Side-chain replacements in a minibinder against a CHAT domain-containing protein

The target was a CHAT domain-containing protein, and the sequence used may represent a single domain of it. Its binding site was mostly helical, with additions from a strand and nearby loops.

Target sequence: MVYVLEMSTDADIRQTQLDAAWGNAVTRYSWAQVSQGGLNIPAGSTIIVVAHGNDTEIGNAAPGTVDINESVFLATVHACMAANAAPARVYLSTCGTGLAIFTARVRLAATHNQVWHGVQLLGHHDAVAGPVPPSTALAWTQIF

Starting binder, 74 residues in three helices: QENYTFQDILRLIGRLEELLARAKEPTPARKFDRLYEAFPSLKDLRSFGRELEELVEVVEADVEEEEREAAAAQ

Structure prediction before any mutation:
Amino acid sequence: MVYVLEMSTDADIRQTQLDAAWGNAVTRYSWAQVSQGGLNIPAGSTIIVVAHGNDTEIGNAAPGTVDINESVFLATVHACMAANAAPARVYLSTCGTGLAIFTARVRLAATHNQVWHGVQLLGHHDAVAGPVPPSTALAWTQIF
Amino acid sequence: QENYTFQDILRLIGRLEELLARAKEPTPARKFDRLYEAFPSLKDLRSFGRELEELVEVVEADVEEEEREAAAAQ
Repeated sequence: MVYVLEMSTDADIRQTQLDAAWGNAVTRYSWAQVSQGGLNIPAGSTIIVVAHGNDTEIGNAAPGTVDINESVFLATVHACMAANAAPARVYLSTCGTGLAIFTARVRLAATHNQVWHGVQLLGHHDAVAGPVPPSTALAWTQIF
Repeated sequence: QENYTFQDILRLIGRLEELLARAKEPTPARKFDRLYEAFPSLKDLRSFGRELEELVEVVEADVEEEEREAAAAQ
């Protein structure tokens, strides 16, 4: 089962499509739902996060509206999971060309907080136009 | 190093994680915590890479000294 978490209120992010290879078993949550948490996403799920991003934060393109640093990112995903559950894989799909730093920050935050043992985080280091690439695409880089 | 690639950053993080797992004293983890608190001010690959590489060097020295002291005590 694939869960899409919108970590932005921007219209273009809300309209982002998934490559057809992701299939039809997809549940998509708005930022309003994601930020509230308590979505009870089961352990071992695949999560796709969609947002704008830069080296320090993900969220909205305009500063000061939705701004999610690496620690808030981890806490937000955690709050969406069922109690004591971790995802199997998280795909961070953003439009930013500088996401290498943000994904590295997430890895260090997971290490610092001693969380996400056994979780795979994947990001893309180059800007990707169009749908979220399929899980097998070479554009994905395993962060941890 | 003046130019860091994304893969360089991942390599340095992996090295840091390996060293922190070897450390028995709290000092290496405390040095990581202090750098981690400074991360909001590090906004590009060069500054992030330089600080991370410096941390790795310092933590490596701490761990190697700890291991030498343990060996000498045997």

All structures and binding outcomes described here were computed, and none was measured.

In the starting model, the binder's first helix placed Phe6 against target Ala100, His125, Thr141 and Ile143, and Ile13 against target Ala104, Arg107 and Leu108. The second helix lay along the target stretch from Arg105 to His112, while the third contributed binder Leu45 and Phe48 near target Ile101.

Trial 1. The A29W+L35F form of the binder was predicted to grip the target far more tightly than the start. Neither Ala29 nor Leu35, both in the binder's second helix, had made steady contact. The new tryptophan reached just far enough to brush target Thr111 and Gln114, and the phenylalanine grazed target Leu108. Binder Phe39 also gained contact with target Glu70 but lost its backbone hydrogen bond to target Arg105. The larger rings may have covered more surface, though such light contacts hardly explained so large a gain, and neither replacement could be credited alone. Both were carried forward.

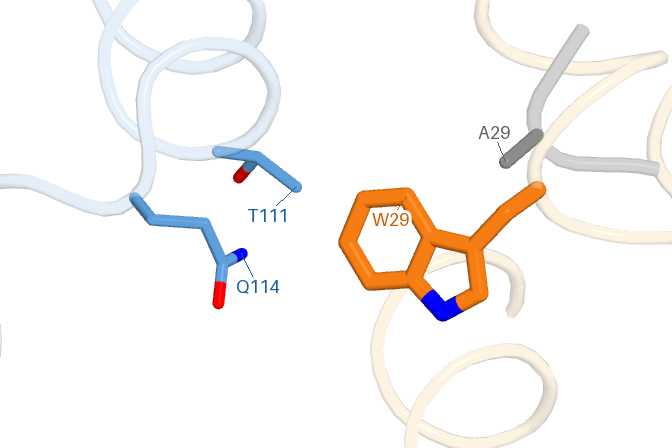
A29W beside target Thr111 and Gln114, with the old side chain in gray, the new one in orange and target residues in blue. These views use one predicted model apiece and draw its polar contacts as dashes; the discussion ignores those that don't recur across predictions.

Trial 2. For F39L, predicted affinity improved over the best design so far. Phe39, in the binder's second helix, had rested against target Glu70, Arg105 and Leu108. Leucine gave up the glutamate, kept the other two and restored the backbone hydrogen bond to the arginine. A smaller nonpolar side chain probably fitted this spot more comfortably and let the backbone settle. The replacement was kept.

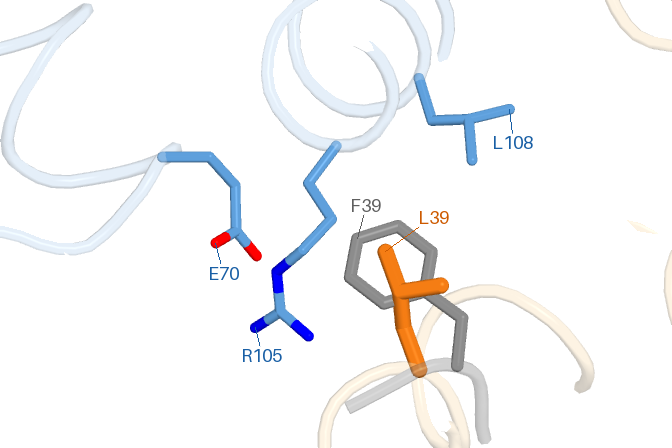
F39L with target Glu70, Arg105 and Leu108.

Trial 3. When the binder took on F48L, its modelled engagement with the target was enhanced. Phe48, in the binder's third helix, had packed against target Ala104 and Leu108, whereas leucine only skimmed those residues and target Ile101. Meanwhile, binder Phe35 settled onto target Leu108. Removing bulk may have let the neighbouring helix seat better, so that less contact at one position benefited the whole interface. F48L joined the replacements carried forward.

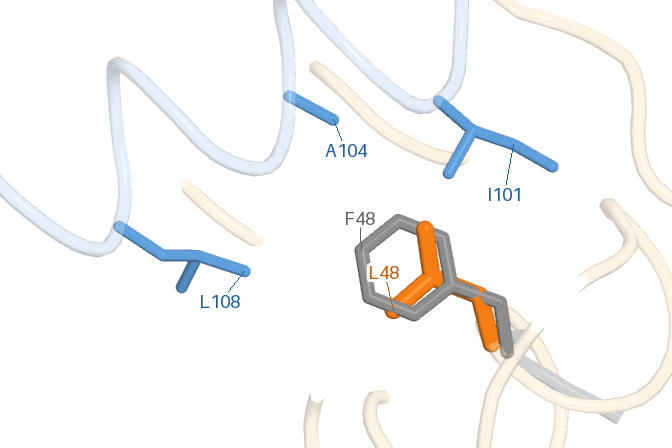
F48L with target Ile101, Ala104 and Leu108.

Trial 4. The F35N+L45V variant was predicted to be a far weaker binder than the best design so far. Asparagine lost the hold that binder Phe35 had on target Leu108. In the third helix, binder Leu45 had lightly touched target Ala100 and Ile101, and valine reached only the latter. Binder Phe32 also came off target Leu108, and binder Leu39 lost both its packing and its hydrogen bond with target Arg105. A polar residue inside the nonpolar cluster plausibly loosened its neighbours, but the two replacements were not separated. Neither was kept.

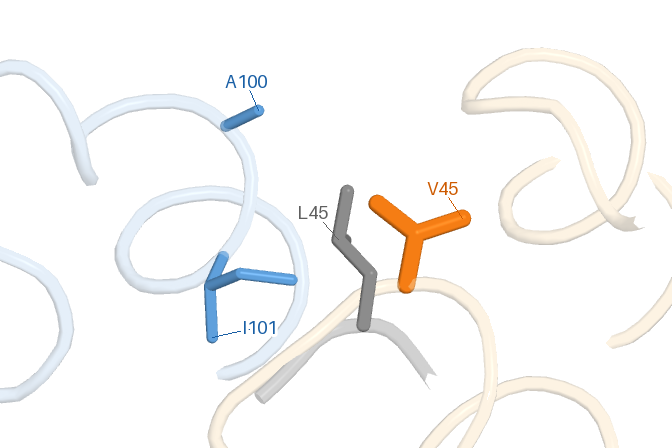
L45V with target Ala100 and Ile101.

Trial 5. The W29N variant's affinity was estimated to be far lower than that of the best design so far. By this stage, binder Trp29 lay firmly against target Thr111 and Gln114. With asparagine, the binder could not be placed reliably, so no new contacts could be read. A short amide presumably could not replace the broad surface of the indole ring, and tryptophan stayed.

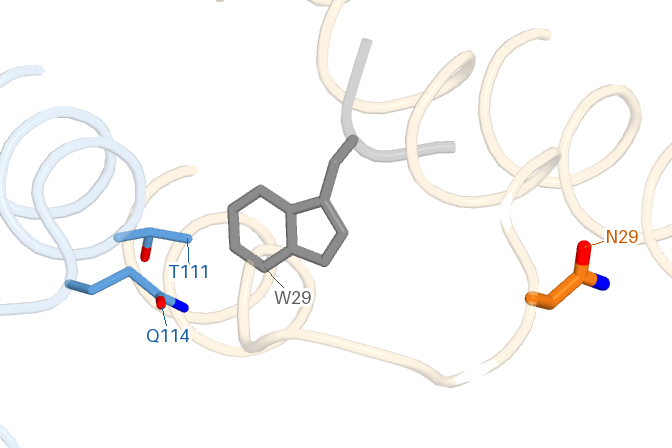
W29N laid onto the earlier design's pose, with target Thr111 and Gln114.

Trial 6. Following L39K, the binder was expected to bind less tightly. Lysine formed a salt bridge with target Glu70, but it gave up leucine's backbone hydrogen bond to target Arg105 and its packing on target Arg105 and Leu108. It also put a positive charge close to that arginine. Lost packing and repulsion probably outweighed both the salt bridge and the new contacts of binder Asp33 and Glu37 with target His112. Leucine was retained.

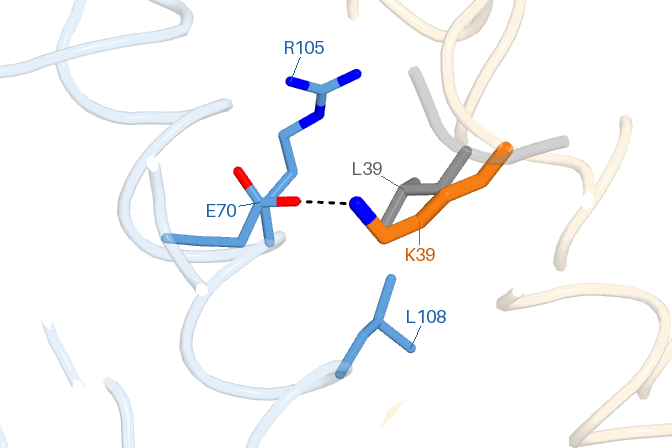
L39K with target Glu70, Arg105 and Leu108.

Trial 7. The Y36M form was modelled as gripping the target about as tightly as the best design so far. Methionine lay against target Leu108, Ala109 and His112, just as Tyr36 of the binder's second helix had. Binder Trp29 gained contact with target His112, while binder Leu42 lost its backbone hydrogen bond to target Arg105. This position seemed to need nonpolar bulk more than an aromatic ring. With no clear gain, tyrosine stayed.

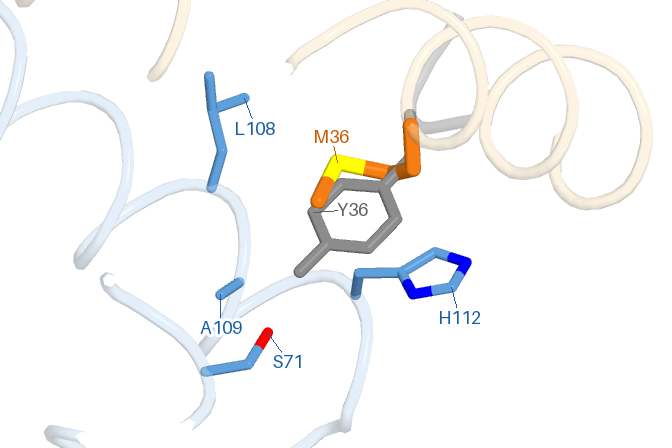
Y36M with target Ser71, Leu108, Ala109 and His112.

Trial 8. For L42E, predicted affinity was essentially unaltered. Leu42, in a binder loop, had made a backbone hydrogen bond to target Arg105, while glutamate merely brushed target Thr56. Binder Leu39 lost its own bond to that arginine and its contact with target Leu108. In exchange, binder Leu10 met target Ile143, binder Asp33 packed against target His112, and binder Tyr36 hydrogen-bonded to target Glu70. The gains and losses apparently cancelled, and the replacement was not adopted.

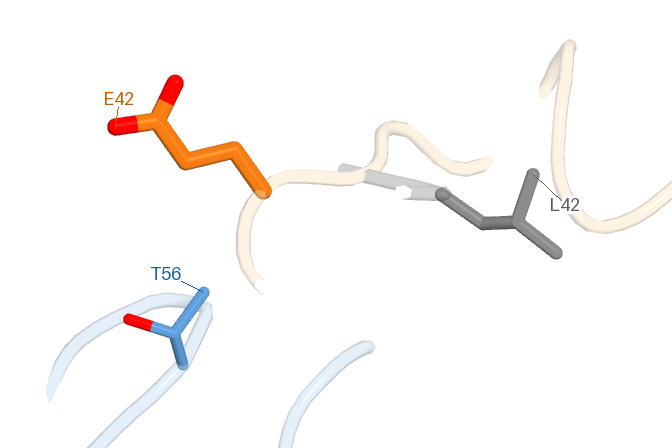
L42E with target Thr56, the old binder laid onto the new pose.

Trial 9. When the binder took on Y36M+E65A, its computed engagement was roughly preserved. Methionine again covered target Leu108, Ala109 and His112, with the same gain at binder Trp29 and loss at binder Leu42 as in trial 7. Position 65, in the binder's third helix, had no lasting target contact as either glutamate or alanine, which fitted its lack of any added effect. The best design so far was unchanged.

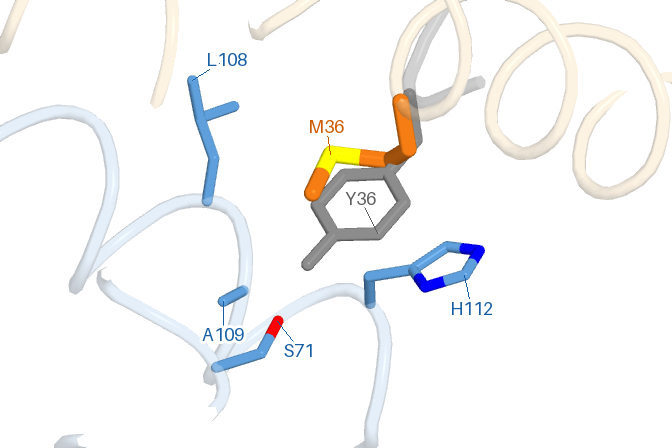
Y36M with target Ser71, Leu108, Ala109 and His112.

Trial 10. The F6R variant was a weaker predicted binder than the best design so far. Phe6, in the binder's first helix, had sat against target Ala100 and Ile143, but arginine only grazed target Ile101. Binder Pro40 lost its backbone hydrogen bond to target Arg105, although binder Asp33 gained packing on target His112. A flexible, charged side chain was probably a poor substitute for a ring on this nonpolar patch, and it was dropped.

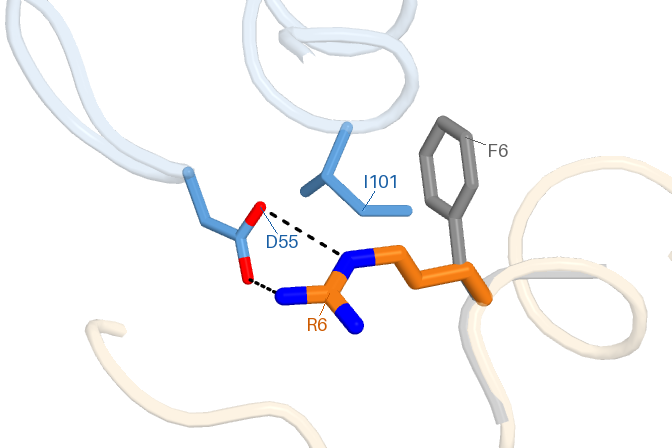
F6R with target Asp55 and Ile101, the old binder laid onto the new pose.

Trial 11. The I13A+D44G variant's affinity was estimated to be lower than that of the best design so far. Binder Ile13 had spanned target Ala104, Arg107 and Leu108, and alanine kept only the arginine. Binder loop position 44 made glancing contact with target Ile101 before and after. Binder Tyr36 and Leu39 both came away from target Leu108. Lost nonpolar packing was a plausible cause, but glycine could also have loosened the loop, and the trial did not distinguish the two. Both were set aside.

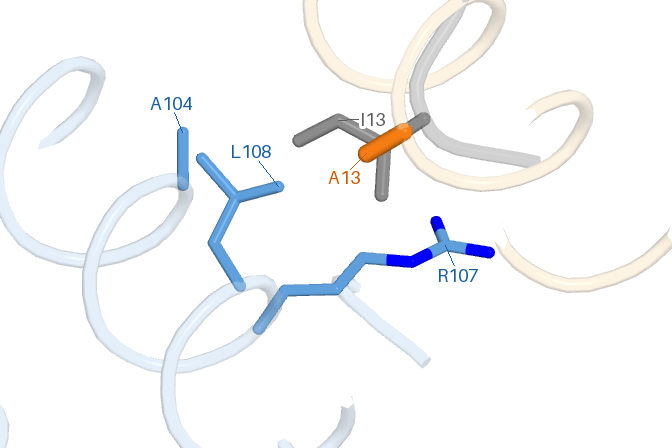
I13A with target Ala104, Arg107 and Leu108.

Trial 12. Following F32N+D33L, the binder was expected to bind far less tightly. In its second helix, Phe32 had covered target Leu108, Thr111 and His112, and its Asp33 had hydrogen-bonded to that histidine. The variant gave no trustworthy placement, so its contacts were unknown. Losing the ring, the hydrogen-bonding group or both could have been responsible. Neither replacement went forward.

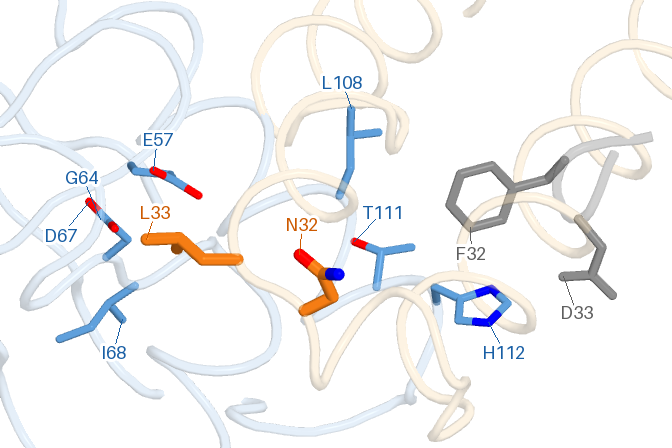
F32N+D33L laid onto the earlier design's pose, with target Glu57, Gly64, Asp67, Ile68, Leu108, Thr111 and His112.

Trial 13. The L39W form was predicted to grip the target far less tightly. Where leucine had nestled against target Arg105 and Leu108, tryptophan found no stable contact, and the binder shifted. Binder Phe35 left target Leu108, and binder Pro40 and Leu42 lost their backbone hydrogen bonds to target Arg105. The indole was probably too large for the space, so leucine remained.

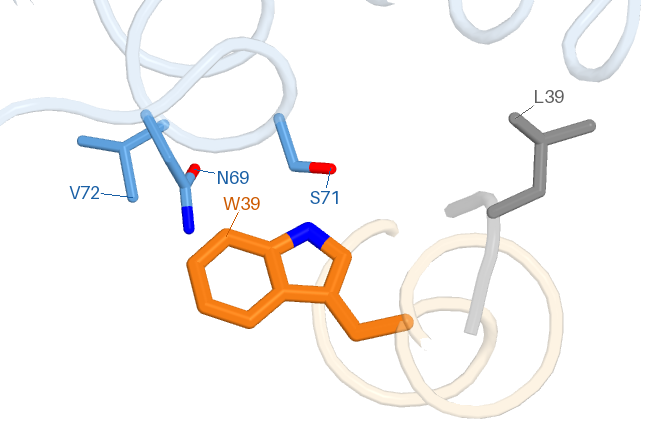
L39W with target Asn69, Ser71 and Val72, the old binder laid onto the new pose.

Trial 14. For F6D, predicted affinity was compromised. Aspartate touched target Ala100, Ile101 and His125 and hydrogen-bonded to the histidine, but lacked phenylalanine's contact with target Ile143. Binder Leu10 picked up that contact and binder Asp33 packed against target His112, while binder Pro40 again lost its bond to target Arg105. Stripping water from a charged group is costly, and the new contacts probably did not repay that cost. Phenylalanine was retained.

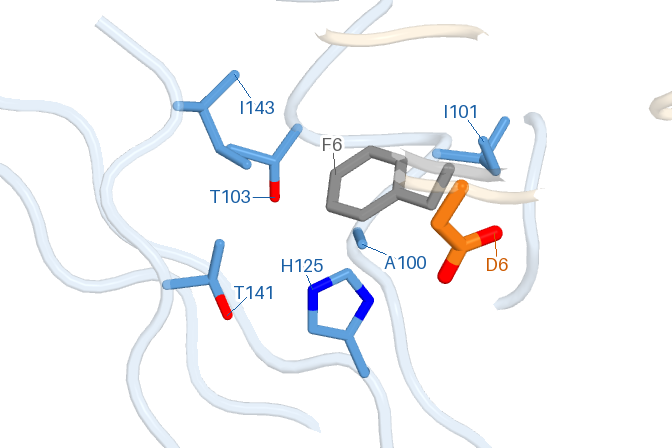
F6D with target Ala100, Ile101, Thr103, His125, Thr141 and Ile143.

Trial 15. When the binder took on L39F, its modelled engagement was greatly impaired. Phenylalanine, the starting residue here, still lay against target Arg105 and Leu108 but lacked leucine's backbone hydrogen bond to the arginine. The direction agreed with trial 2, again suggesting that a ring was too bulky. The effect was larger this time, with binder Leu48 present, and the contacts did not explain its size. The reversal was discarded.

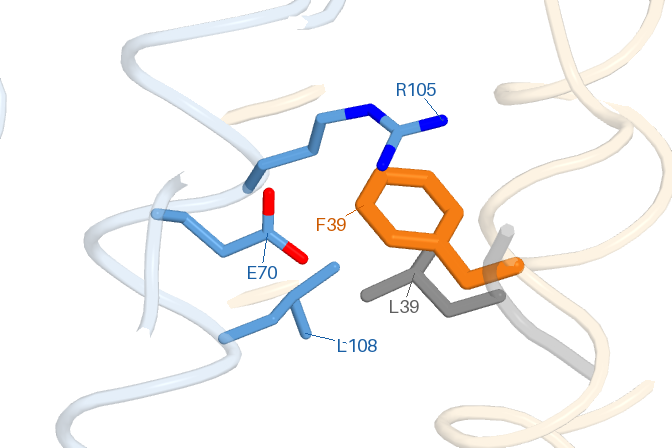
L39F with target Glu70, Arg105 and Leu108.

Trial 16. The L42E+L45F variant was computed to be a weaker binder than the best design so far. Binder Phe45 pressed against target Ala100 and Ile101, which leucine had only skimmed. Much as in trial 8, binder Glu42 brushed target Thr56, binder positions 39 and 42 lost their bonds to target Arg105, and binder Leu39 left target Leu108. Binder Tyr36 bonded to target Glu70, and binder Asp33 and Glu37 packed against target His112. Since L42E alone had been about neutral, the decline pointed to L45F or to the combination, despite the added packing. Neither was kept.

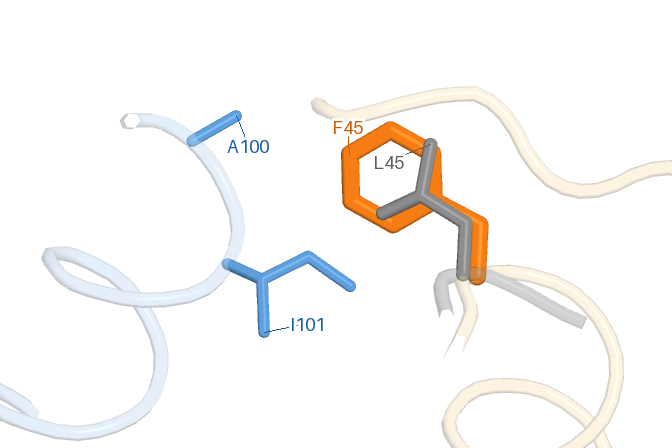
L45F with target Ala100 and Ile101.

Trial 17. The I13Y variant's affinity was estimated to be far lower than that of the best design so far. Tyrosine kept isoleucine's contacts with target Arg107 and Leu108, added target Thr111, and hydrogen-bonded to both the threonine and the arginine's backbone. It lost target Ala104. These contacts did not account for so large a drop, though the long, polar-tipped ring may have fitted less well than a compact branched chain. Isoleucine stayed.

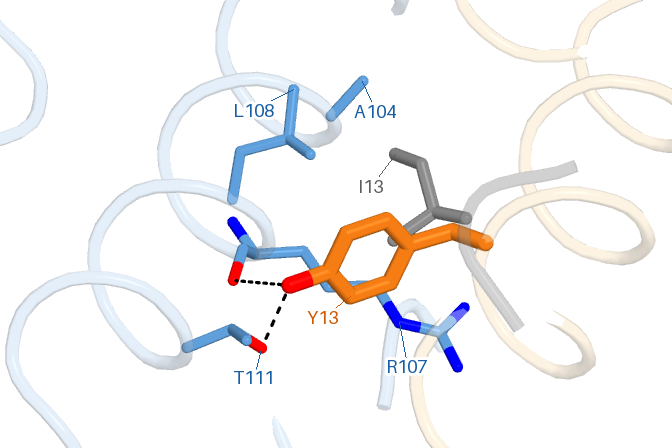
I13Y with target Ala104, Arg107, Leu108 and Thr111.

The best design overall was that of trial 3, carrying A29W+L35F+F39L+F48L. It ranked far above the start in predicted binding, and its interface was modelled with confidence.

Final sequence: QENYTFQDILRLIGRLEELLARAKEPTPWRKFDRFYEALPSLKDLRSLGRELEELVEVVEADVEEEEREAAAAQ

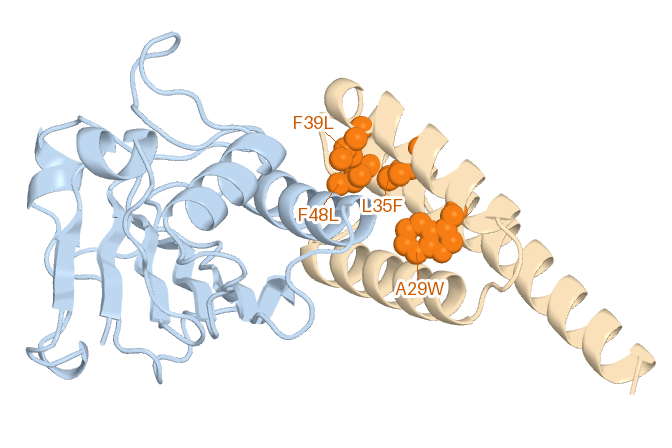
The whole final complex, with the target in pale blue, the binder in pale orange and side chains that differ from the start as orange spheres.

Taken together, the predictions favored a nonpolar cluster around target Leu108, made of binder Ile13, Phe32, Phe35, Tyr36 and Leu39. Aromatic residues flanked it, with binder Phe6 on target Ala100 and Ile143 and binder Trp29 on target Thr111 and Gln114. Polar contacts completed the interface: binder Glu17 paired with target Arg107 and Thr111, binder Asp33 with target His112, and the binder backbone at positions 39, 40 and 42 with target Arg105.

On the binder, the predictions favored medium-sized aliphatic side chains at positions 13, 39 and 48, and rings at 6 and 29. They also supported rings at 32 and 35, though only through paired replacements. Position 36 accepted tyrosine or methionine, and position 42 tolerated glutamate. They argued against charges at 6 or 39, small polar residues in place of the rings, and aromatic bulk at 13, 39 or 48, even where a replacement offered a new hydrogen bond or salt bridge.